The binder covers a patch of an RNase H type-1 domain-containing protein from the Patescibacteria group, where the end of a helix lies beside strands and loops. Leucine, isoleucine and proline side chains make this surface partly hydrophobic, with lysines and exposed backbone around them. The starting design is a minibinder of 68 residues that lays two helices across it.

Target sequence: MENTITVFTDGGSRGNPGPAALGVAMGSPINKGFSKYLGKKTNNEAEYEAVIFALSKMKALLGSGKCKDINVLFKMDSDLAVNQLSGRWKIEGSTIVPLFVKIHNLRMNFGKVEFDHVPREQNKQADALVNQELDKHTEEGTLFSL

Starting binder sequence: QERRNSHMSSEQRRRLKEQLESRKEELEEEYRQVEKMARGGGGSEALRAELEEIEEIIEDIESALKRL

A model of the two together, with the target as the first chain:
């Protein structure tokens, strides 16, 4: 697998929908984790937002128009998202369809973009980024609300 | 095991390192141009947000380069 960046992603919410965040762990040569608070989202929306964030961030880091020779392999612990993004399952719903289209358009900036399912225990870094982001935002929100 | 990280040849890894370095230089120049506009325009909130975004990307690149 030549010229491939492996990216672990996770998205989650506390409640479905509820306060949500994404976590992204990019492999070599970037070797960096990212997180972002999403506001109120479903779990599946957060999973899609993580993929959108990863592709957008890679484009920013590597340069717009300079990603055509780069392949991306996503590792995700959501069977639903992986099968939908891989074209094996239908895409339905007013909230997911726009996100799927965003991902479709973003992946046109890259070479191959593929999605593999991994067990949760193999996605621990991305999971931790999600939880850390949610914990941080909940504490900040509580403090500021007082 | 190999599936958690990218699998790139030494040549491809070197090429991407150079791409990150070139991107950093490009962003540093963009930062200077936006900073100049912010001083001239009275430091609008939008321009300051743009400077912060550029800084974040530069820091992300620097972190990535340090690990190579």
């Amino acid at each position: 697998m030549e010229n491939t960046i492996t990216v672990f992603t996770d998205g989650g919410s506390r409640g479905n929908p509820g306060p949500a965040a994404l976590g992204v762990a990019m492999g070599s040569p970037i070797n960096k984790g990212f997180s972002k608070y999403l506001g109120k989202k479903t779990n599946n929306e957060a999973e899609y937002e993580a993929v959108i964030f990863a592709l957008s961030k890679m484009k920013a880091l590597l340069g717009s128009g300079k990603c055509k020779d780069i392949n991306v392999l996503f590792k995700m612990d959501s069977d639903l998202a992986v099968n939908q993004l891989s074209g094996r399952w239908k895409i339905e719903g007013s909230t997911i369809v726009p996100l799927f289209v965003k991902i479709h358009n973003l992946r046109m900036n890259f070479g191959k973009v593929e999605f593999d399912h991994v067990p949760r225990e193999q996605n621990k870094q991305a999971d931790a980024l999600v939880n850390q982001e949610l914990d941080k935002h909940t504490e900040e929100g509580t403090l500021f609300s007082l | 095991q190999e599936r958690r990280n990218s699998h790139m040849s030494s040549e491809q890894r070197r090429r991407l390192k150079e791409q990150l370095e070139s991107r950093k230089e490009e962003l540093e120049e963009e930062y200077r141009q936006v900073e100049k506009m912010a001083r001239g325009g009275g430091g609008s909130e939008a321009l300051r947000a743009e400077l912060e975004e550029i800084e974040e990307i530069i820091e992300d690149i620097e972190s990535a380069l340090k690990r190579l």

All structures and outcomes described here are computed, and none has been measured. Substitutions always refer to the binder, and each candidate is made from, and compared with, the running best, initially the starting design.

## Candidate 1: positions 13 and 20

Arg13Asn + Leu20Gln gives a poorer predicted binder. In the starting design's first helix, Arg13 only grazes target Ser28, while Leu20 rests against target Leu62. The candidate cannot be placed reliably, so its new contacts are unknown, but a polar amide is plausibly a poor partner for that leucine.

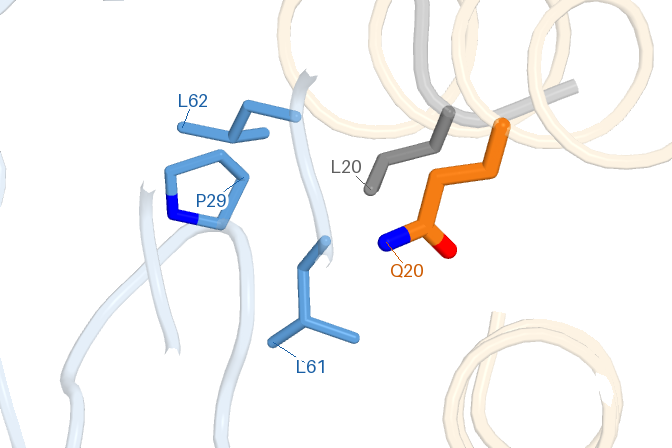
Leu20Gln near target Pro29, Leu61 and Leu62, with the old side chain gray, the new one orange and target residues blue, as in all close-ups. Each close-up shows one of several predicted models, with close polar atoms joined by dashes; the text counts only contacts that most of the models share.

## Candidate 2: positions 4 and 6

With Arg4Asn + Ser6Tyr, the design is less likely to bind, by the model. Both positions lie in the binder's N-terminal loop, where Arg4 meets target Phe8 and Ser6 has no lasting contact. No dependable complex emerges, and these sparse contacts do not explain why.

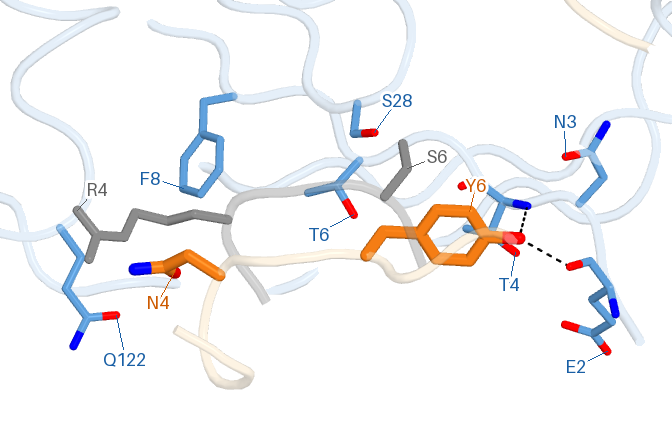
Ser6Tyr and Arg4Asn near target Glu2, Asn3, Phe8 and Ser28.

## Candidate 3: positions 4, 23 and 60

Arg4Lys + Arg23Gly + Asp60Ile is expected to be a weaker binder, and its placement is uncertain. Binder Arg23, in the first helix, hydrogen-bonds to the backbone of target Ala60 and lies against target Leu62 and Gly63. Binder Asp60, in the second, forms salt bridges with target Lys32 and Lys57. Glycine and isoleucine cannot supply those polar interactions, and glycine may also loosen the helix.

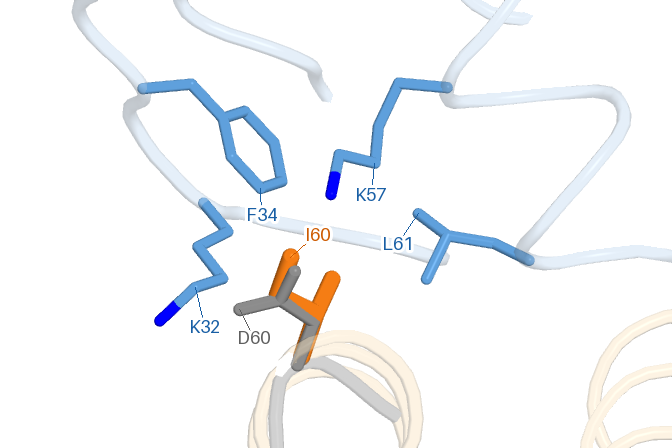
Asp60Ile laid onto the earlier pose, beside target Lys32, Phe34, Lys57 and Leu61.

## Candidate 4: positions 4 and 8

Arg4Gly + Met8Leu is predicted to bind about as well as the running best, which stays in place. Gly4 gives up the contact with target Phe8, and Leu8, in the same loop, meets target Asn3 and Ser28 where methionine met Pro29. Binder Ser63 also gains contact with target Lys32. Arg4 thus appears dispensable, at least in this combination.

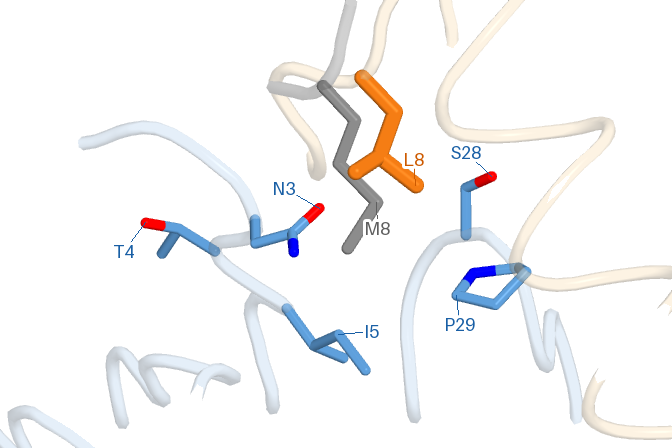
Met8Leu near target Asn3, Ile5, Ser28 and Pro29.

## Candidate 5: positions 8, 57 and 60

The model predicts weaker binding for Met8Leu + Ile57Tyr + Asp60Glu and finds no settled arrangement. Ile57, in the binder's second helix, sits against target Ala60 and Leu61, where tyrosine may be too bulky. Glutamate keeps the charge of binder Asp60 but carries it farther out, possibly disturbing its pairing with the target lysines.

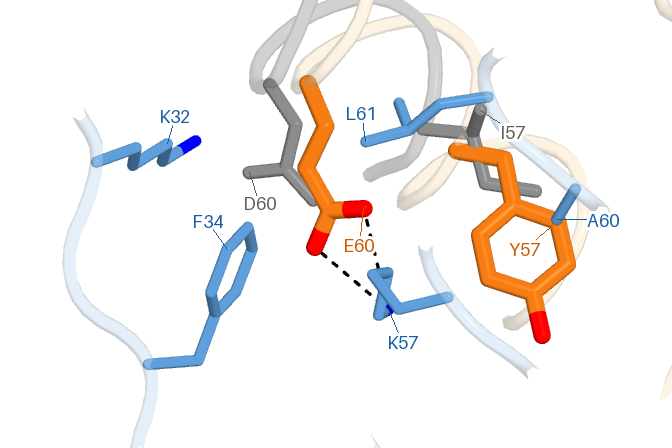
Asp60Glu and Ile57Tyr near target Lys32, Lys57, Ala60 and Leu61.

## Candidate 6: positions 4, 23 and 26

Arg4Val + Arg23Val + Glu26Asp is a poorer predicted binder, with no trustworthy placement. Valine at binder position 23 has no side-chain donor for the backbone of target Ala60, a plausible cost. Shortening binder Glu26, at the edge of contact with target Lys66, could also contribute.

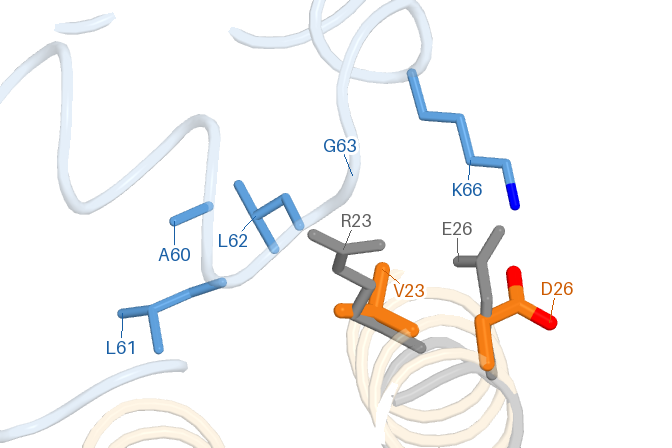
Arg23Val and Glu26Asp laid onto the earlier pose, beside target Ala60, Leu62, Gly63 and Lys66.

## Candidate 7: positions 8 and 23

Met8Ser + Arg23Tyr is expected to bind more weakly. Serine offers target Pro29 little of methionine's hydrophobic surface, and tyrosine's rigid ring may be unable to direct its hydroxyl toward the target backbone as arginine directs its donors. The modelled complex is too uncertain to test either idea.

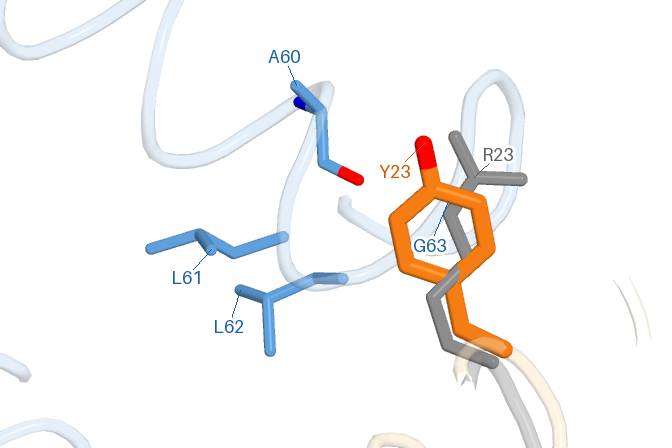
Arg23Tyr laid onto the earlier pose, beside target Ala60, Leu61, Leu62 and Gly63.

## Candidate 8: positions 12, 19 and 20

By the model, Gln12Leu + Gln19Trp + Leu20Glu is less likely to bind. In the first helix, Gln12 hydrogen-bonds to the backbone of target Asn3, and Gln19 to that of target Leu62 and Lys66. The candidate, which has no clear binding position, removes both amides and introduces a charge where leucine met target Leu62. Burying that charge would probably be costly.

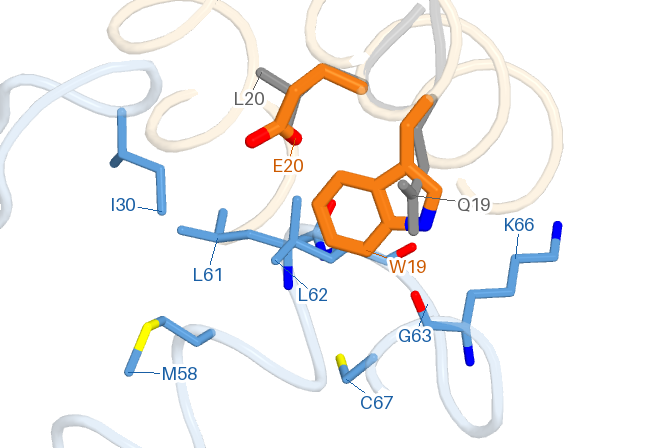
Gln19Trp and Leu20Glu laid onto the earlier pose, near target Leu61, Leu62 and Lys66.

## Candidate 9: positions 61 and 68

Ile61His + Leu68Tyr yields what is expected to be a weaker binder. Ile61, in the second helix, brushes target Leu61, and the binder's terminal Leu68 lies against target Pro29. Larger, more polar rings may suit these nonpolar partners less well, although no reliable structure shows their contacts.

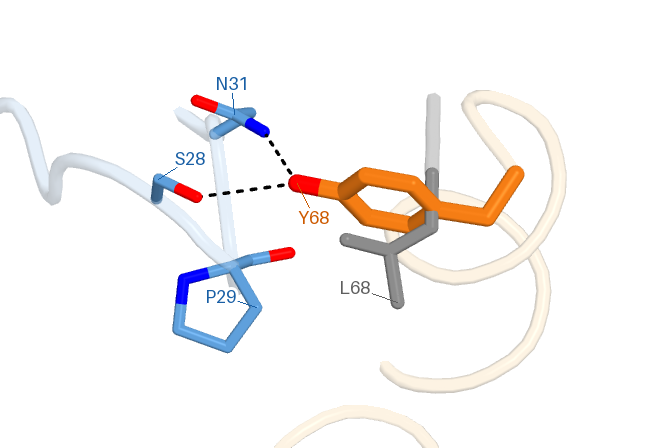
Leu68Tyr near target Ser28, Pro29 and Asn31.

## Candidate 10: positions 13, 19 and 61

Weaker binding is predicted for Arg13Lys + Gln19Met + Ile61Thr, whose position on the target is unresolved. Methionine cannot make the hydrogen bonds from binder Gln19 to the target backbone, and threonine makes the second helix more polar near target Leu61. Their effects cannot be separated from that of the conservative lysine substitution.

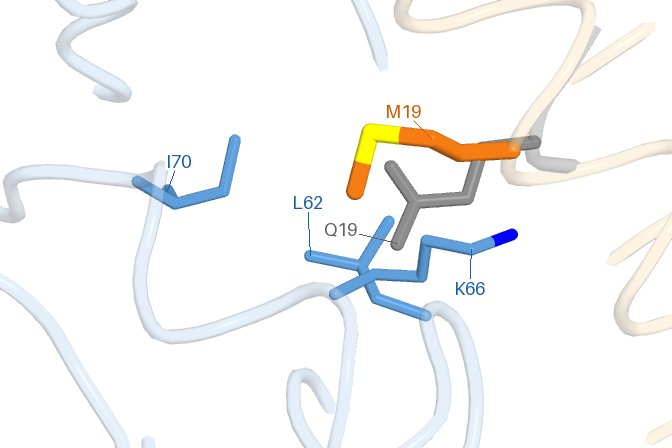
Gln19Met near target Leu62, Lys66 and Ile70.

## Candidate 11: positions 13 and 61

Arg13Leu + Ile61Met makes a poorer predicted binder, again without a dependable complex. The original residues have only glancing contact with target Ser28 and Leu61, respectively, so the contacts offer little explanation.

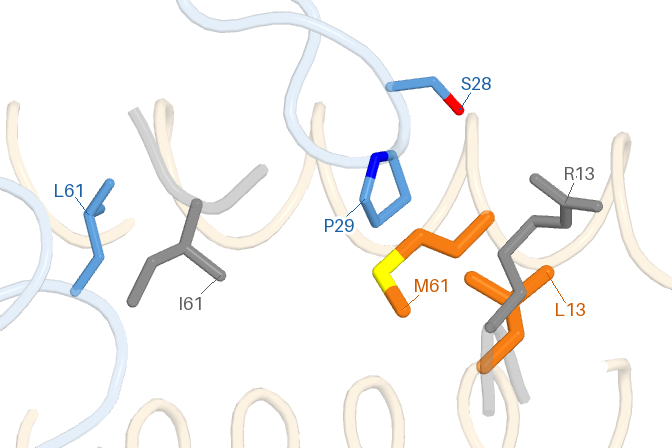
Arg13Leu and Ile61Met near target Ser28, Pro29 and Leu61.

## Candidate 12: positions 16 and 23

Leu16Phe + Arg23Asn is predicted to bind more tightly and becomes the running best. Phe16, in the first helix, retains leucine's contacts with target Pro29 and Ile70 and also reaches target Asn3, suggesting that a ring fills this site more fully. Asn23 hydrogen-bonds to the backbone of target Leu61 as well as Ala60, while staying against Leu62 and Gly63. Its short amide seems suited to capping the end of the target helix, where carbonyls lack partners.

Binder Met8 gains contact with target Ser28, while Gln12 and Asp60 stop packing against target Asn3 and Lys32, respectively. Neither substitution can be credited alone.

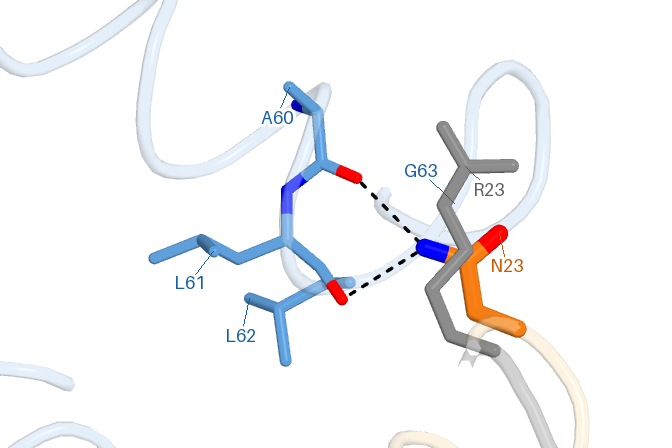
Arg23Asn beside target Ala60, Leu61, Leu62 and Gly63.

## Candidate 13: positions 2, 19 and 22

Glu2Asn + Gln19Ile + Ser22Glu is expected to be a stronger binder, and all three substitutions are carried forward. Binder position 2 has no persistent contact before or after. Ile19 trades glutamine's hydrogen bonds for nonpolar contact with target Leu62 and Lys66. The earlier tryptophan and methionine candidates fared worse, so shape may matter here, though each carried other changes.

Glu22 forms a salt bridge with target Lys66, which serine scarcely reached. It seems to take over from binder Glu26, which loses its bridge to that lysine. Binder Leu20 also eases away from target Leu62.

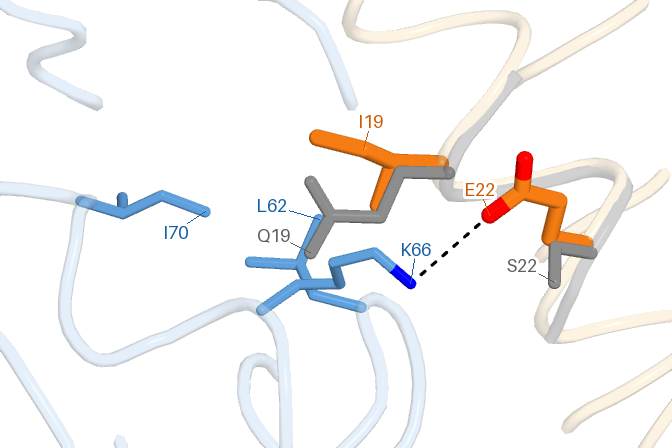
Gln19Ile and Ser22Glu beside target Leu62, Lys66 and Ile70.

## Candidate 14: positions 16 and 22

Phe16Leu + Glu22Ala is a much poorer predicted binder. In the running best, Phe16 spans target Asn3, Ile5, Pro29 and Ile70, whereas leucine keeps only Pro29. Ala22 loses the salt bridge to target Lys66. The drop supports the value of the ring, the charge or both.

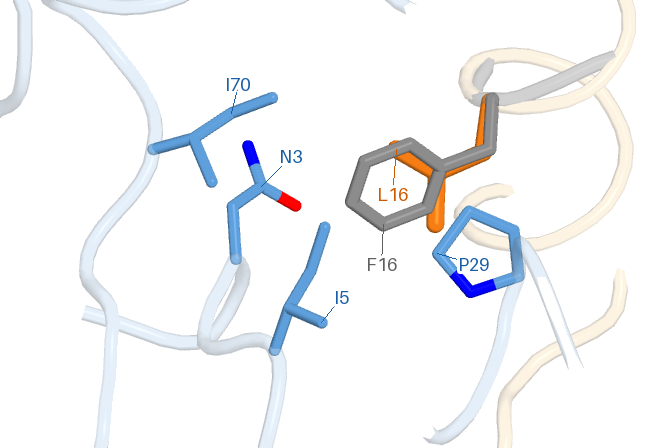
Phe16Leu near target Asn3, Ile5, Pro29 and Ile70.

## Candidate 15: positions 23 and 68

With Asn23Met + Leu68Ala, binding is far less likely, by the model, and no convincing complex forms. Methionine cannot reproduce asparagine's hydrogen bonds to the backbone of target Ala60 and Leu61. Alanine removes most of the side chain that covers target Pro29 from the binder's C-terminus. Either loss could matter.

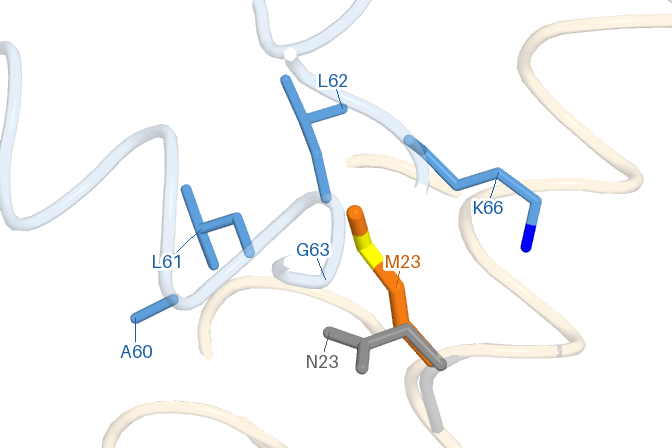
Asn23Met laid onto the earlier pose, beside target Ala60, Leu61, Leu62 and Gly63.

## Candidate 16: positions 8, 22 and 60

Met8Glu + Glu22Leu + Asp60Arg is predicted to bind much more weakly and cannot be positioned with any certainty. Leu22 removes the charge paired with target Lys66, and Glu8 adds one where methionine met target Ser28. Arg60 would face target Lys32 and Lys57, likely turning attraction into repulsion.

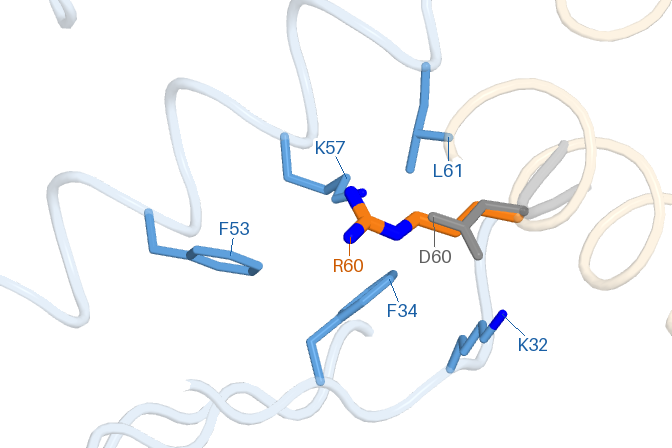
Asp60Arg laid onto the earlier pose, near target Lys32, Phe34, Lys57 and Leu61.

## Candidate 17: positions 27 and 60

Leu27Phe + Asp60Ser is expected to be a far weaker binder. The modelled binder shifts to a different pose: Phe27, in the first helix, meets target Ser94 and Val97, whereas leucine skimmed target Ala60. Ser60 just reaches target Val101, and aspartate's salt bridges are gone. The ring may favor another surface, or serine may offer too little to hold the original one.

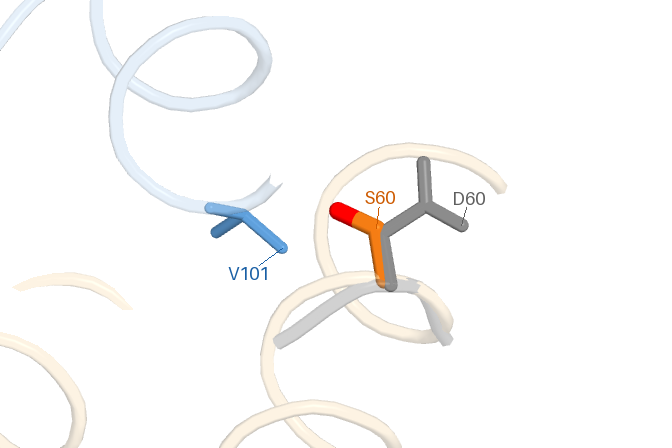
Asp60Ser near target Val101, with the old binder laid onto the new pose.

## Candidate 18: positions 20 and 60

Leu20Phe + Asp60Thr is a better predicted binder and takes over as the running best. Where leucine had only marginal contact with target Leu61 and Leu62, Phe20 lies against target Pro29 and Leu62, apparently filling the hydrophobic space between them. Thr60 gives up the salt bridges and the contact with target Phe34, and nestles against target Lys32 and Leu61. Those bridges are therefore not essential in this setting, though threonine may be helpful or merely tolerated.

Binder Arg15 gains a salt bridge with target Asp69. Binder Ala64 loses contact with target Ile30, and Arg67 its hydrogen bond to the backbone of target Asn31.

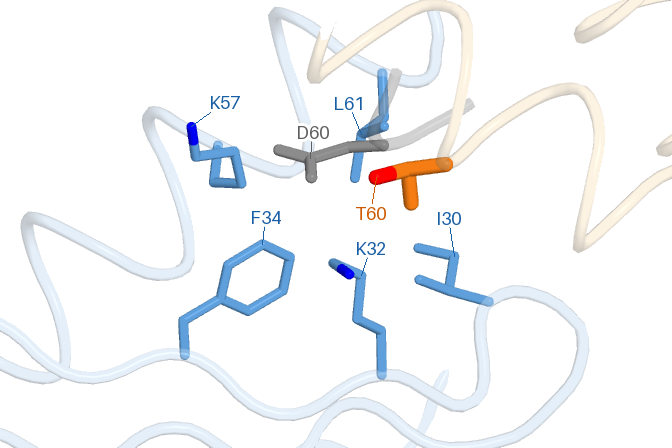
Asp60Thr near target Ile30, Lys32, Phe34, Lys57 and Leu61.

## Candidate 19: positions 8 and 33

The model makes Met8Leu + Gln33Arg far less likely to bind. Leu8 hardly reaches target Pro29, which methionine covered, while binder Asn5 gains a hydrogen bond to target Asn31. Position 33, in the first helix, has no stable target contact in either form. Since Met8Leu appeared in a neutral candidate earlier, the contacts do not readily explain so large a drop.

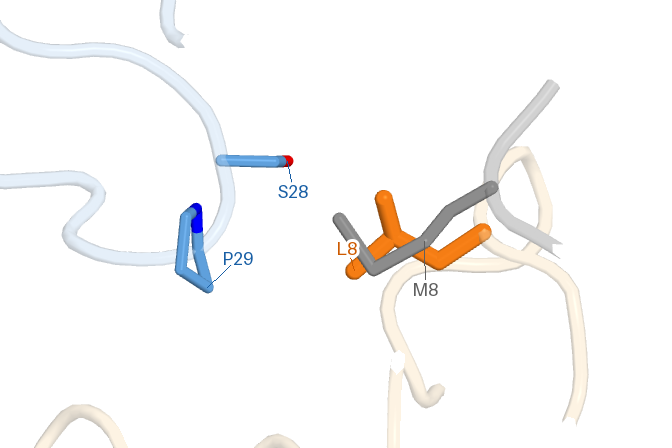
Met8Leu near target Ser28 and Pro29.

## What the predictions favor

The overall best is candidate 18, carrying Glu2Asn + Leu16Phe + Gln19Ile + Leu20Phe + Ser22Glu + Arg23Asn + Asp60Thr. It is a far better predicted binder than the starting design, with a confidently modelled interface.

Final binder sequence: QNRRNSHMSSEQRRRFKEIFEENKEELEEEYRQVEKMARGGGGSEALRAELEEIEEIIETIESALKRL

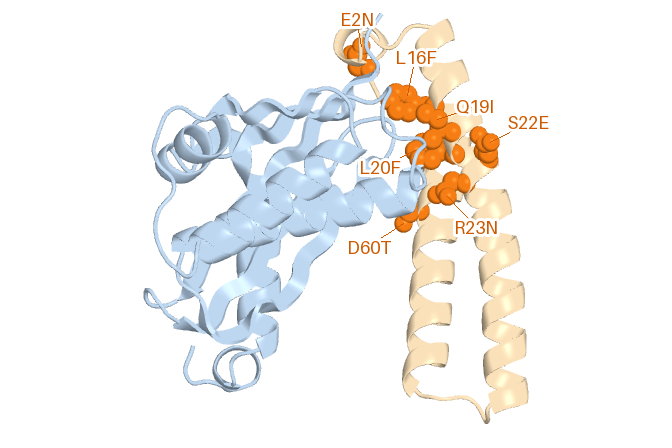
The final complex, with the target pale blue, the binder pale orange and side chains that differ from the start as orange spheres.

The predictions favor a hydrophobic face on the binder's first helix: phenylalanine at 16 against target Asn3, Ile5, Pro29 and Ile70, isoleucine at 19 against target Leu62 and Ile70, and phenylalanine at 20 against target Pro29 and Leu62. Around it they favor polar partners, with Asn23 bonding to the backbone of target Ala60 and Leu61, Glu22 pairing with target Lys66, and Arg15 with target Asp69. Binder Gln12 and Arg67 add hydrogen bonds to the backbone of target Glu2 and Ile30.

On the second helix, the favored design covers target Leu61 with the compact, branched Ile57, Thr60 and Ile61, while binder Met8 and Leu68 help enclose target Pro29. Because every candidate combines substitutions, these preferences are inferences. With that caution, the predictions argue against polar or charged side chains at binder position 20, giving up both the ring at 16 and the acid at 22, a positive charge at 60, and residues at 23 that cannot hydrogen-bond to the end of the target helix.